The starting design is a 64-residue minibinder that lays two helices against a helical face of the flagellar secretion chaperone FliS.

Target sequence: MYGENPYNSYKQNAVFMASKEQLLLMLVDGAVKYTKIARAAILDKNTQKAHRELVRVQDIFTELMVTLDQNAGQWAKDMYKVYDFVRYELSRANIRKDIQVIDNVLPVIEQIKDTWHEADKKSKEERSRYK

Starting design: EFLEEILKRRKKAFKKIKKKFKKRIKNNNDDDDDDEKVHDKKMIIILELFFKALKELFKILIKQ

A model of the two together, with the target as the first chain:
Amino acid sequence: MYGENPYNSYKQNAVFMASKEQLLLMLVDGAVKYTKIARAAILDKNTQKAHRELVRVQDIFTELMVTLDQNAGQWAKDMYKVYDFVRYELSRANIRKDIQVIDNVLPVIEQIKDTWHEADKKSKEERSRYK
Amino acid sequence: EFLEEILKRRKKAFKKIKKKFKKRIKNNNDDDDDDEKVHDKKMIIILELFFKALKELFKILIKQ
Repeated sequence: MYGENPYNSYKQNAVFMASKEQLLLMLVDGAVKYTKIARAAILDKNTQKAHRELVRVQDIFTELMVTLDQNAGQWAKDMYKVYDFVRYELSRANIRKDIQVIDNVLPVIEQIKDTWHEADKKSKEERSRYK
Repeated sequence: EFLEEILKRRKKAFKKIKKKFKKRIKNNNDDDDDDEKVHDKKMIIILELFFKALKELFKILIKQ
């Protein structure tokens, strides 16, 4: 019948075994990229494209929030609130097609990206010193 | 030394962003969009929360 083991399909997708750090960096890079694409789409009056890209960024922040371990410390609980605010502002920007709301929140999204890239770089530098 | 450099750079960036919103709140008294002010004030609170979280994160990373 349907005796498939769904866990076996995970093994066949070695790309999904990319480190949590790599996934995090891909998500924050995408958040900046797709927010900028949405901004340009609003300027071009392509509201359907702006909608698609802003929903994509909101989904990125949902994923960031889902994967964040809030038991890791107060910093994680605080970052959850930061992500939630950004997601809310992206929704507001999308409903209004309002480039000013995007311009308000985009610098925060860029700081999130830069923070995680700096954290990744520092983590790798510390590991290199123990060789 | 690494922690101090990272935190200094991040603090400068956050201060620049916060300054924009603080200036806008101060200057938009007339016929103001109170909804816009509420979101600008929330942004400042969020930026302060973000920097606090960042300090804790990097302290953990440096201890490793």

The binder's second helix runs along the site, with His39 beside target Glu89 and Arg92, Phe50 among target Met79, Val82, Val108 and Ile112, and Leu57 against target Trp75 and Trp116. Its first helix covers the adjoining strip of FliS, from Asn104 through Gln111 to Glu118. All structures and binding changes here are computed predictions, with none measured. Each replacement is made in the binder and judged against the working design, the best one so far.

## Design 1: Glu56Ser

Glu56, on the second helix, rests against target Trp75 and hydrogen-bonds to its backbone. Replacing it with serine is expected to reduce affinity sharply. Serine only grazes Trp75 and makes no such bond, while binder Phe58 and Leu61 lose contact with target Ala119. The shorter side chain probably leaves this end of the helix less securely seated, and Glu56 stays.

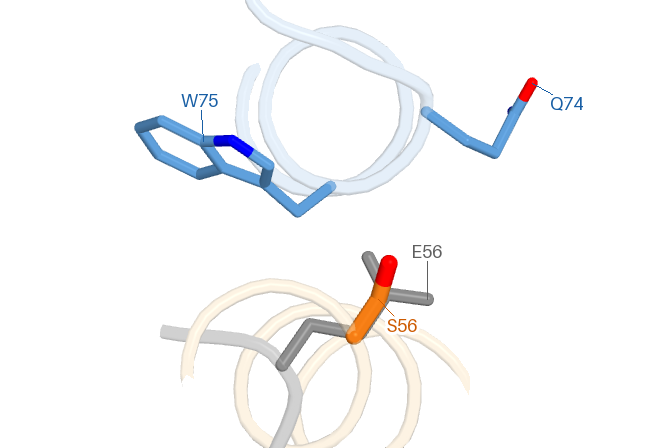
Glu56Ser beside target Gln74 and Trp75, with the old side chain in gray, the new one in orange and target residues in blue. The close-ups each come from a single predicted structure, whose polar contacts are dashed; only those that persist from model to model count as bonds in the text.

## Design 2: Leu61Met

Near the end of the second helix, Leu61 touches target Ala119. With methionine here, affinity is expected to be reduced, so the replacement is dropped. Met61 finds no stable partner, and binder Phe58 comes away from target Glu118. A long, flexible chain may settle poorly at this edge.

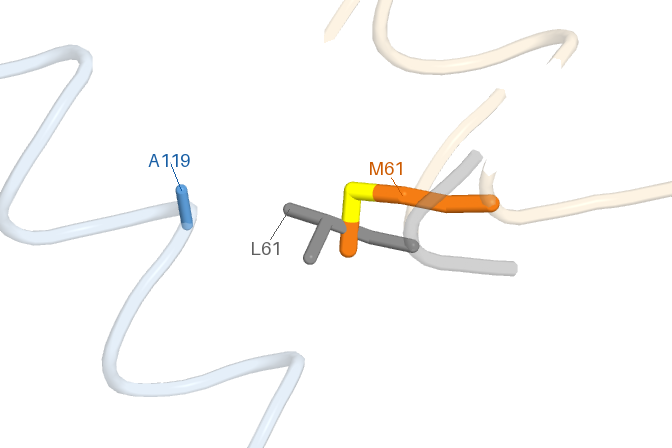
Leu61Met shown with target Ala119.

## Design 3: Leu61Val

The same leucine, lying against target Ala119, now becomes valine. This is expected to enhance affinity, and Leu61Val enters the working design. Val61 sits against target Lys122 and Ser123, a helical turn farther along, and binder Ile6 also meets Lys122. A compact nonpolar group seems to let both helices settle onto this end of the site.

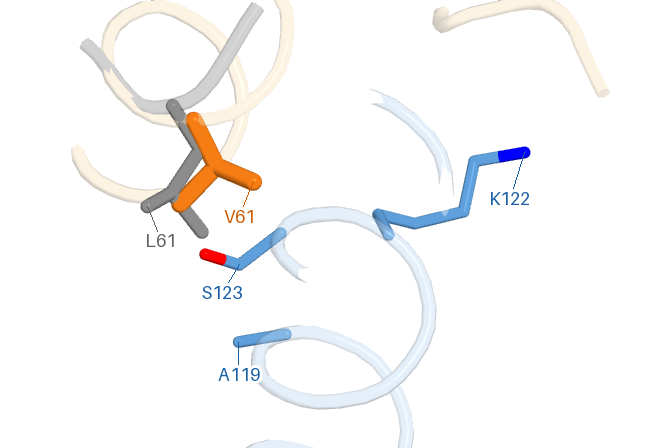
Leu61Val with target Ala119, Lys122 and Ser123.

## Design 4: Ile60Gln

In the working design, Ile60 of the second helix leans on target Trp75. Glutamine is expected to reduce affinity greatly and is not kept. It only brushes target Ala72 and Trp75, and binder Phe50 loses target Val108 and Thr115. A polar amide is probably a poorer cover for the tryptophan than a branched hydrocarbon.

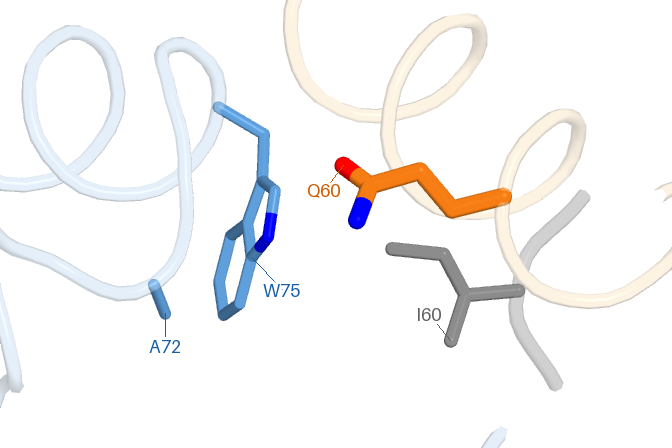
Ile60Gln near target Ala72 and Trp75.

## Design 5: Ala53Ser

Serine adds a hydroxyl to Ala53, which nestles against target Trp75 and Met79 from the second helix. A large reduction in affinity is expected, so alanine remains. Ser53 keeps touching Trp75 and hydrogen-bonds to its backbone, but binder Glu56 loses its own bond there and the Met79 contact goes. The design apparently trades one hydrogen bond for another while giving up nonpolar packing.

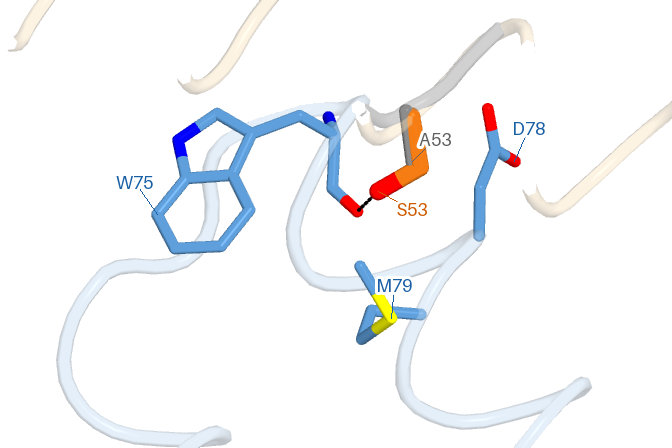
Ala53Ser among target Trp75, Asp78 and Met79.

## Design 6: Glu56Ile

Isoleucine replaces the glutamate that touches target Trp75 and bonds to its backbone. The change is expected to reduce affinity substantially and is set aside. Ile56 still lies against Trp75, but its side chain cannot hydrogen-bond. Taken with serine, this suggests that the position benefits from both length and polarity.

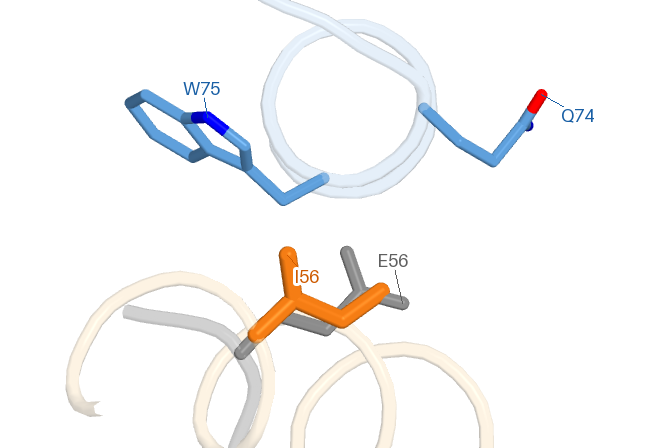
Glu56Ile alongside target Gln74 and Trp75.

## Design 7: Leu49Lys

Midway along the second helix, Leu49 lies across target Asp78 and Lys81. Lysine brings a steep expected reduction in affinity, and leucine is retained. Lys49 loses the Asp78 contact and puts its positive charge close to that of Lys81. Repulsion is the likely cost, with no salt bridge to the aspartate to offset it.

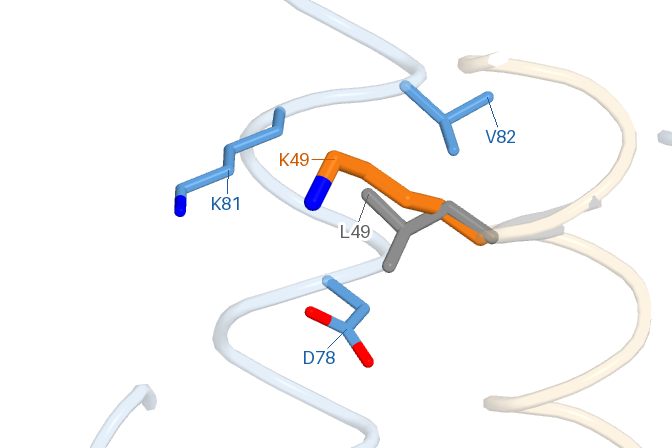
Leu49Lys with target Asp78, Lys81 and Val82.

## Design 8: Ala13Asp

Ala13, on the first helix, makes only glancing contact with target Gln111. Aspartate is expected to leave affinity about the same, so the working design stands. Asp13 also just skims Gln111, perhaps because its carboxylate is held too close to the helix to bond with the amide.

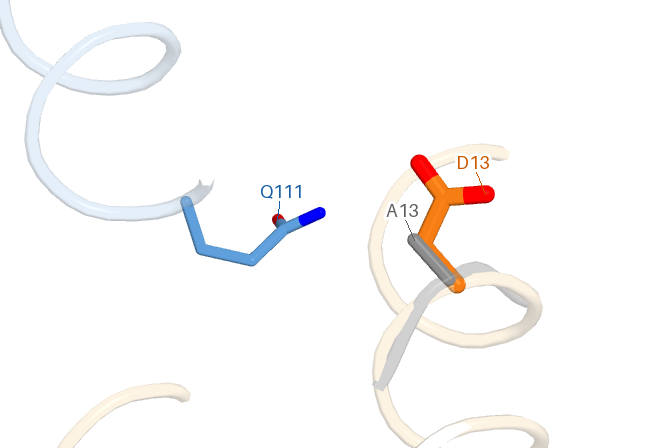
Ala13Asp next to target Gln111.

## Design 9: Arg10Thr

From the first helix, Arg10 forms salt bridges with target Asp114 and Glu118 and a hydrogen bond to the Asp114 backbone. Threonine is expected to reduce affinity severely, and arginine stays. Thr10 makes none of those bonds and scarcely reaches target Gln111 and Thr115. This acidic patch appears to call for a long, positively charged partner.

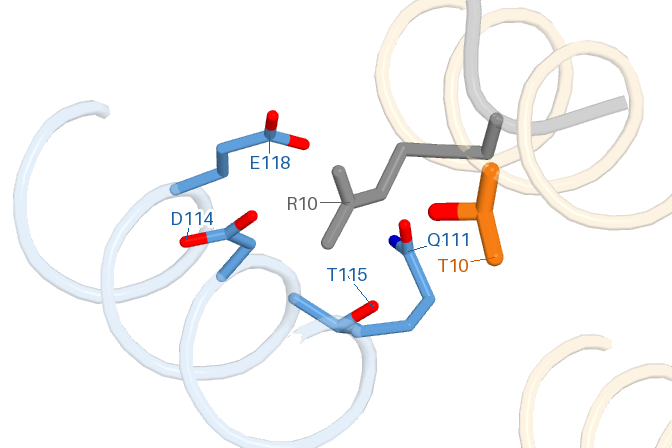
Arg10Thr facing target Gln111, Asp114, Thr115 and Glu118.

## Design 10: Ile46Leu

Ile46 sits on target Val82 and Phe85 in the middle of the second helix, and leucine shifts its branch point outward by one carbon. Affinity is expected to be much reduced, so isoleucine is kept. The binder can no longer be placed reliably, which leaves the new contacts unknown. Since the two residues are isomers, shape may matter here beyond hydrophobicity.

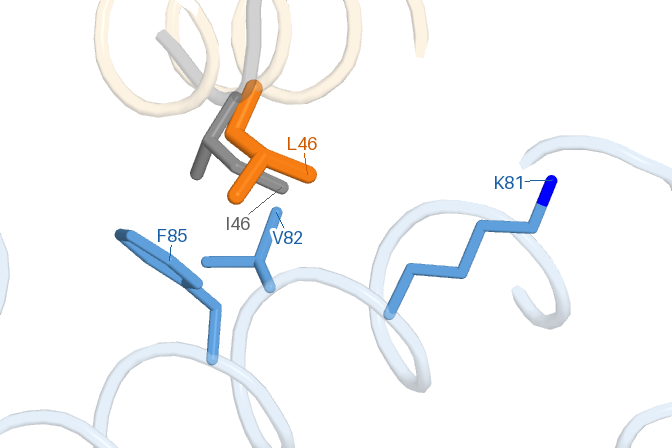
Ile46Leu with target Lys81, Val82 and Phe85.

## Design 11: Leu57Tyr

Leu57, on the second helix, contacts target Trp75 and Trp116. Tyrosine is expected to reduce affinity markedly and is not carried forward. Its ring touches both tryptophans, but binder Phe50 loses target Val108 and Thr115, and binder Glu56 ends up near the like charge of target Asp78. The extra bulk probably shifts the helix.

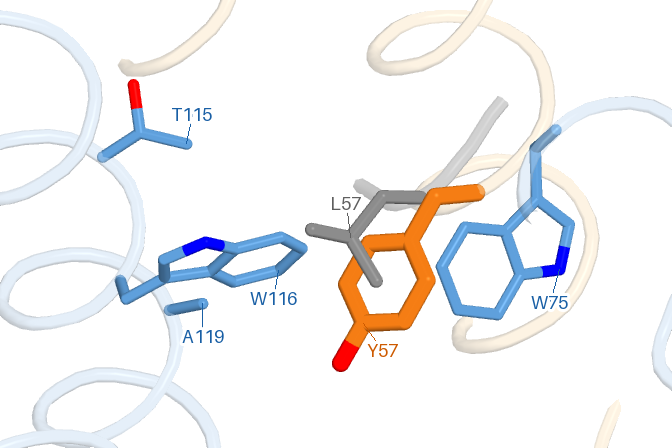
Leu57Tyr among target Trp75, Thr115, Trp116 and Ala119.

## Design 12: His39Tyr

Early in the second helix, His39 fits against target Tyr88, Glu89 and Arg92, hydrogen-bonding to the latter two. The expected effect of tyrosine is a large reduction in affinity, and histidine remains. The predicted placement is too uncertain to yield contacts. Plausibly, the larger ring cannot reproduce the way histidine both donates and accepts hydrogen bonds in a small space.

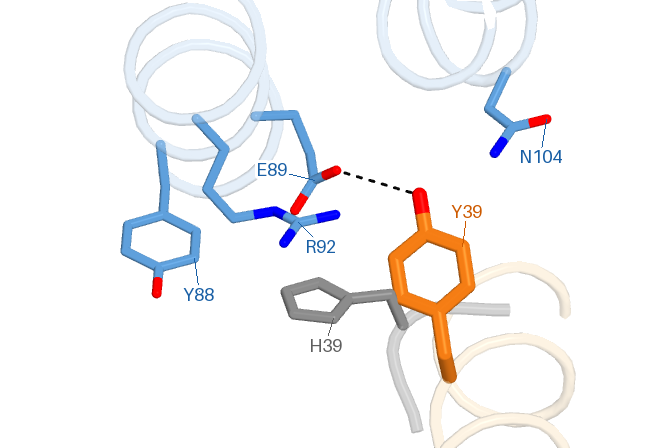
His39Tyr with target Tyr88, Glu89, Arg92 and Asn104.

## Design 13: Asp40Ser

Asp40 of the second helix has only a marginal contact with target Asn104. Serine is expected to reduce affinity strongly, so aspartate stays. Ser40 has no lasting contact with FliS, while distant binder Ile62 gains one with target Lys122. These small changes do not explain so large a loss.

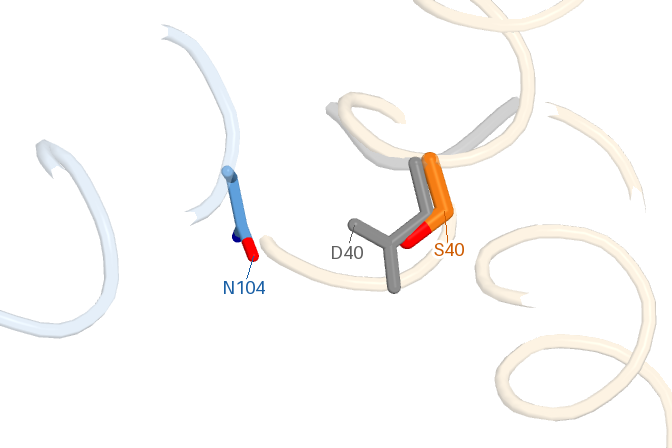
Asp40Ser near target Asn104.

## Design 14: Glu36Asp

Near the start of the second helix, Glu36 pairs with target Arg92 and Arg96. Shortening it to aspartate leaves expected affinity essentially unchanged, and the replacement is not adopted. Asp36 preserves the salt bridges, and binder Asp35 also pairs with Arg92. The flexible arginines seem able to meet an acid of either length.

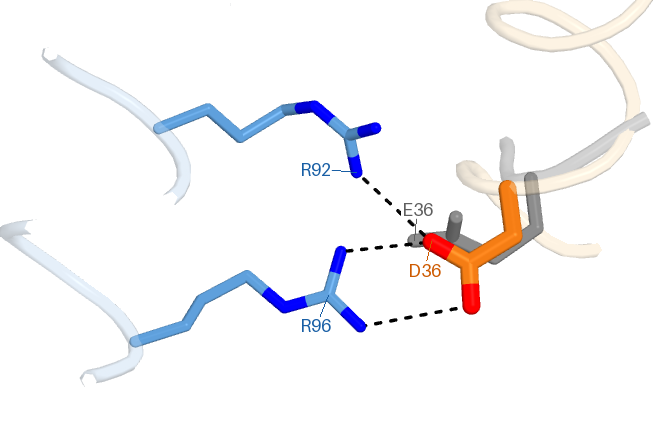
Glu36Asp opposite target Arg92 and Arg96.

## Design 15: Ala13Glu

Glutamate takes the place of the first-helix alanine that hardly reaches target Gln111. The replacement is expected to enhance affinity, and the working design becomes Ala13Glu + Leu61Val. Glu13 hydrogen-bonds to Gln111, and binder Arg10 now rests on target Thr115. One more methylene probably supplies the reach that aspartate lacks.

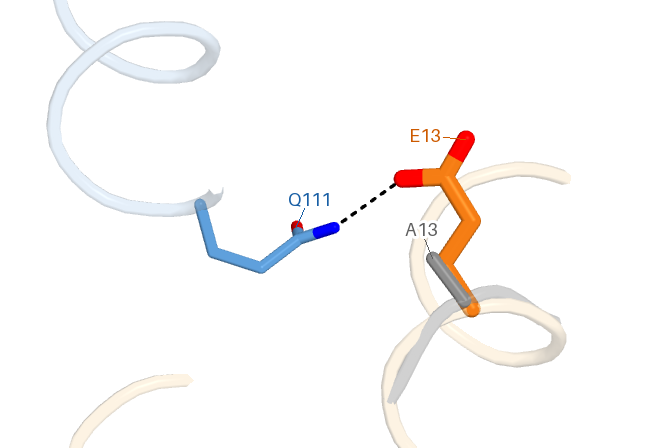
Ala13Glu beside target Gln111.

## Design 16: Val61Asp

Val61 lies against target Lys122 and Ser123. Putting aspartate here is expected to reduce affinity heavily, so valine is retained. Asp61 forms no persistent contact, even with the lysine, and binder Arg10 loses its hydrogen bonds to target Thr115 and the Gln111 backbone. Alongside leucine and methionine, this suggests that the position suits a side chain that is both small and nonpolar.

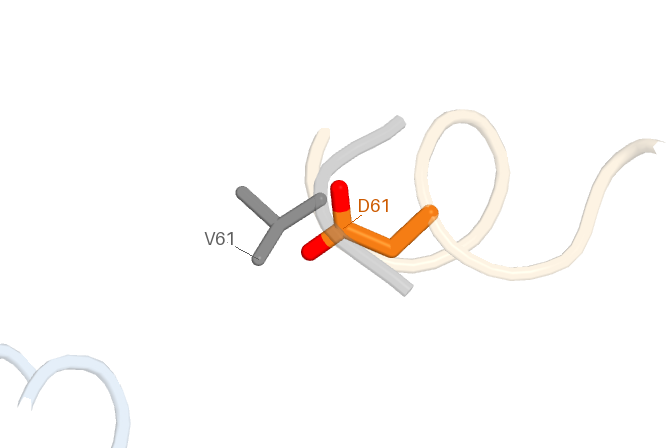
Val61Asp, with the old binder superimposed on the new pose.

## Design 17: Leu54Gln

Leu54, on the second helix, covers target Thr115. With glutamine, a major reduction in affinity is expected, and leucine stays. Gln54 only grazes the threonine, and binder Arg10 loses its salt bridge to target Glu118. The leucine likely provides nonpolar packing that also helps position the neighboring helix.

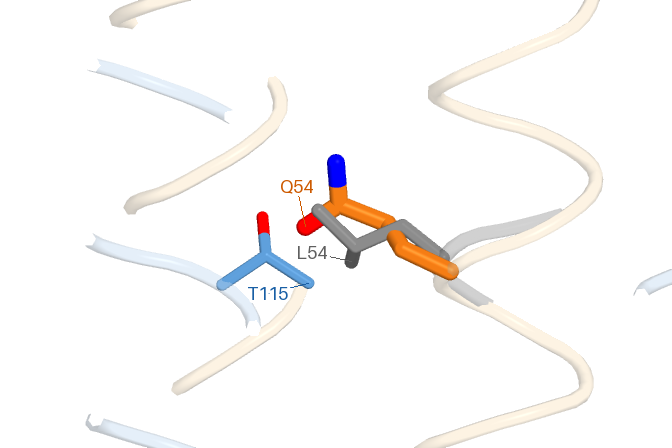
Leu54Gln with target Thr115.

## Design 18: Gln64Glu

The binder's terminal residue, Gln64, lies beyond the second helix and lightly touches target Glu126. No appreciable change in affinity is expected from glutamate, which is not adopted. Glu64 brushes target Tyr130 instead, and is probably too loosely engaged for its charge to matter.

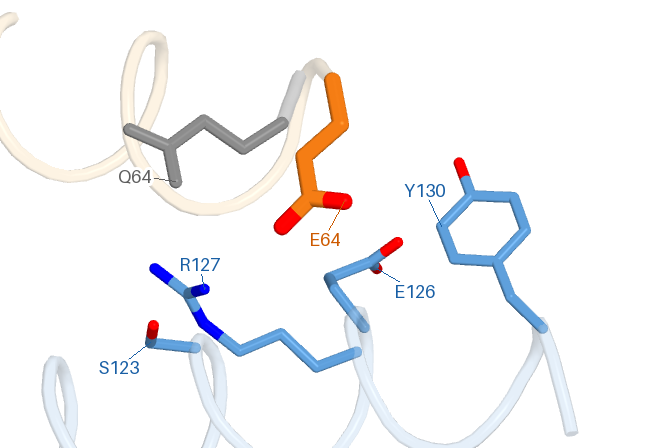
Gln64Glu near target Ser123, Glu126, Arg127 and Tyr130.

## Design 19: Gln64Ala

Alanine removes most of the same glutamine, whose contact with target Glu126 is faint. Expected affinity holds roughly level, and the working design keeps Gln64. Ala64 has a similarly faint contact with Glu126, suggesting that this side chain contributes little.

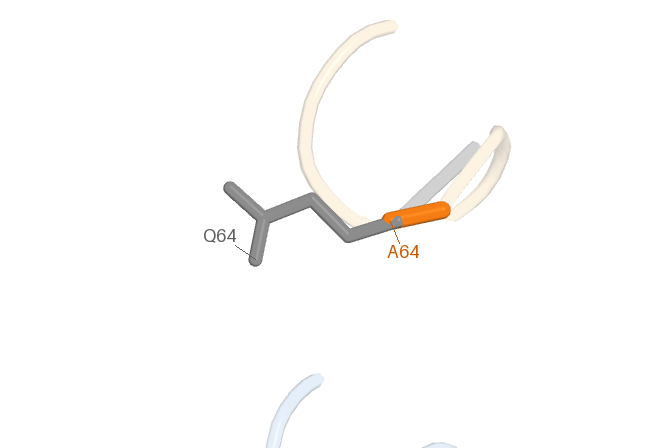
A close view of Gln64Ala on the binder.

## The resulting design

The best design overall is Ala13Glu + Leu61Val, a combination expected to enhance affinity greatly over the start. Its interface is predicted with confidence.

Final sequence: EFLEEILKRRKKEFKKIKKKFKKRIKNNNDDDDDDEKVHDKKMIIILELFFKALKELFKIVIKQ

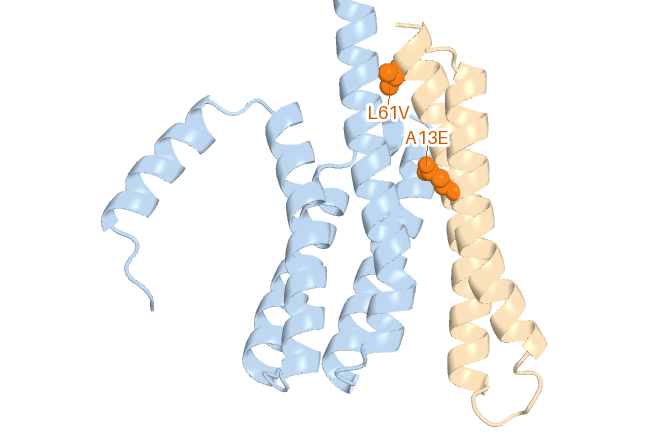
The whole final complex, with FliS in pale blue, the binder in pale orange and the side chains from Ala13Glu + Leu61Val as orange spheres.

Along the binder's second helix, the predictions favor closely fitted nonpolar side chains: Ile46 on target Val82 and Phe85, Leu49 across target Asp78 and Lys81, and Leu54 on target Thr115. Binder Ala53, Leu57 and Ile60 gather around target Trp75, and a compact Val61 meets target Lys122 and Ser123. Binder Phe50 lies at the center, though no replacement tests it. Glutamate is preferred to serine or isoleucine at binder position 56, but its bond to the Trp75 backbone is absent from the final model, so that bond may not be the whole reason.

Around this core, the predictions favor polar groups with suitable charge and reach: Arg10 toward the target's Asp114 and Glu118 patch, Glu13 toward target Gln111, His39 by target Glu89 and Arg92, and either acid at position 36 for target Arg92 and Arg96. Binder Asp40 is favored for unclear reasons, while position 64 tolerates both replacements tried. The changes predicted to cost affinity, and so to avoid, are polar or charged groups on the nonpolar face, a positive charge beside target Lys81, larger rings at binder positions 39 and 57, and even a shift in branching at position 46.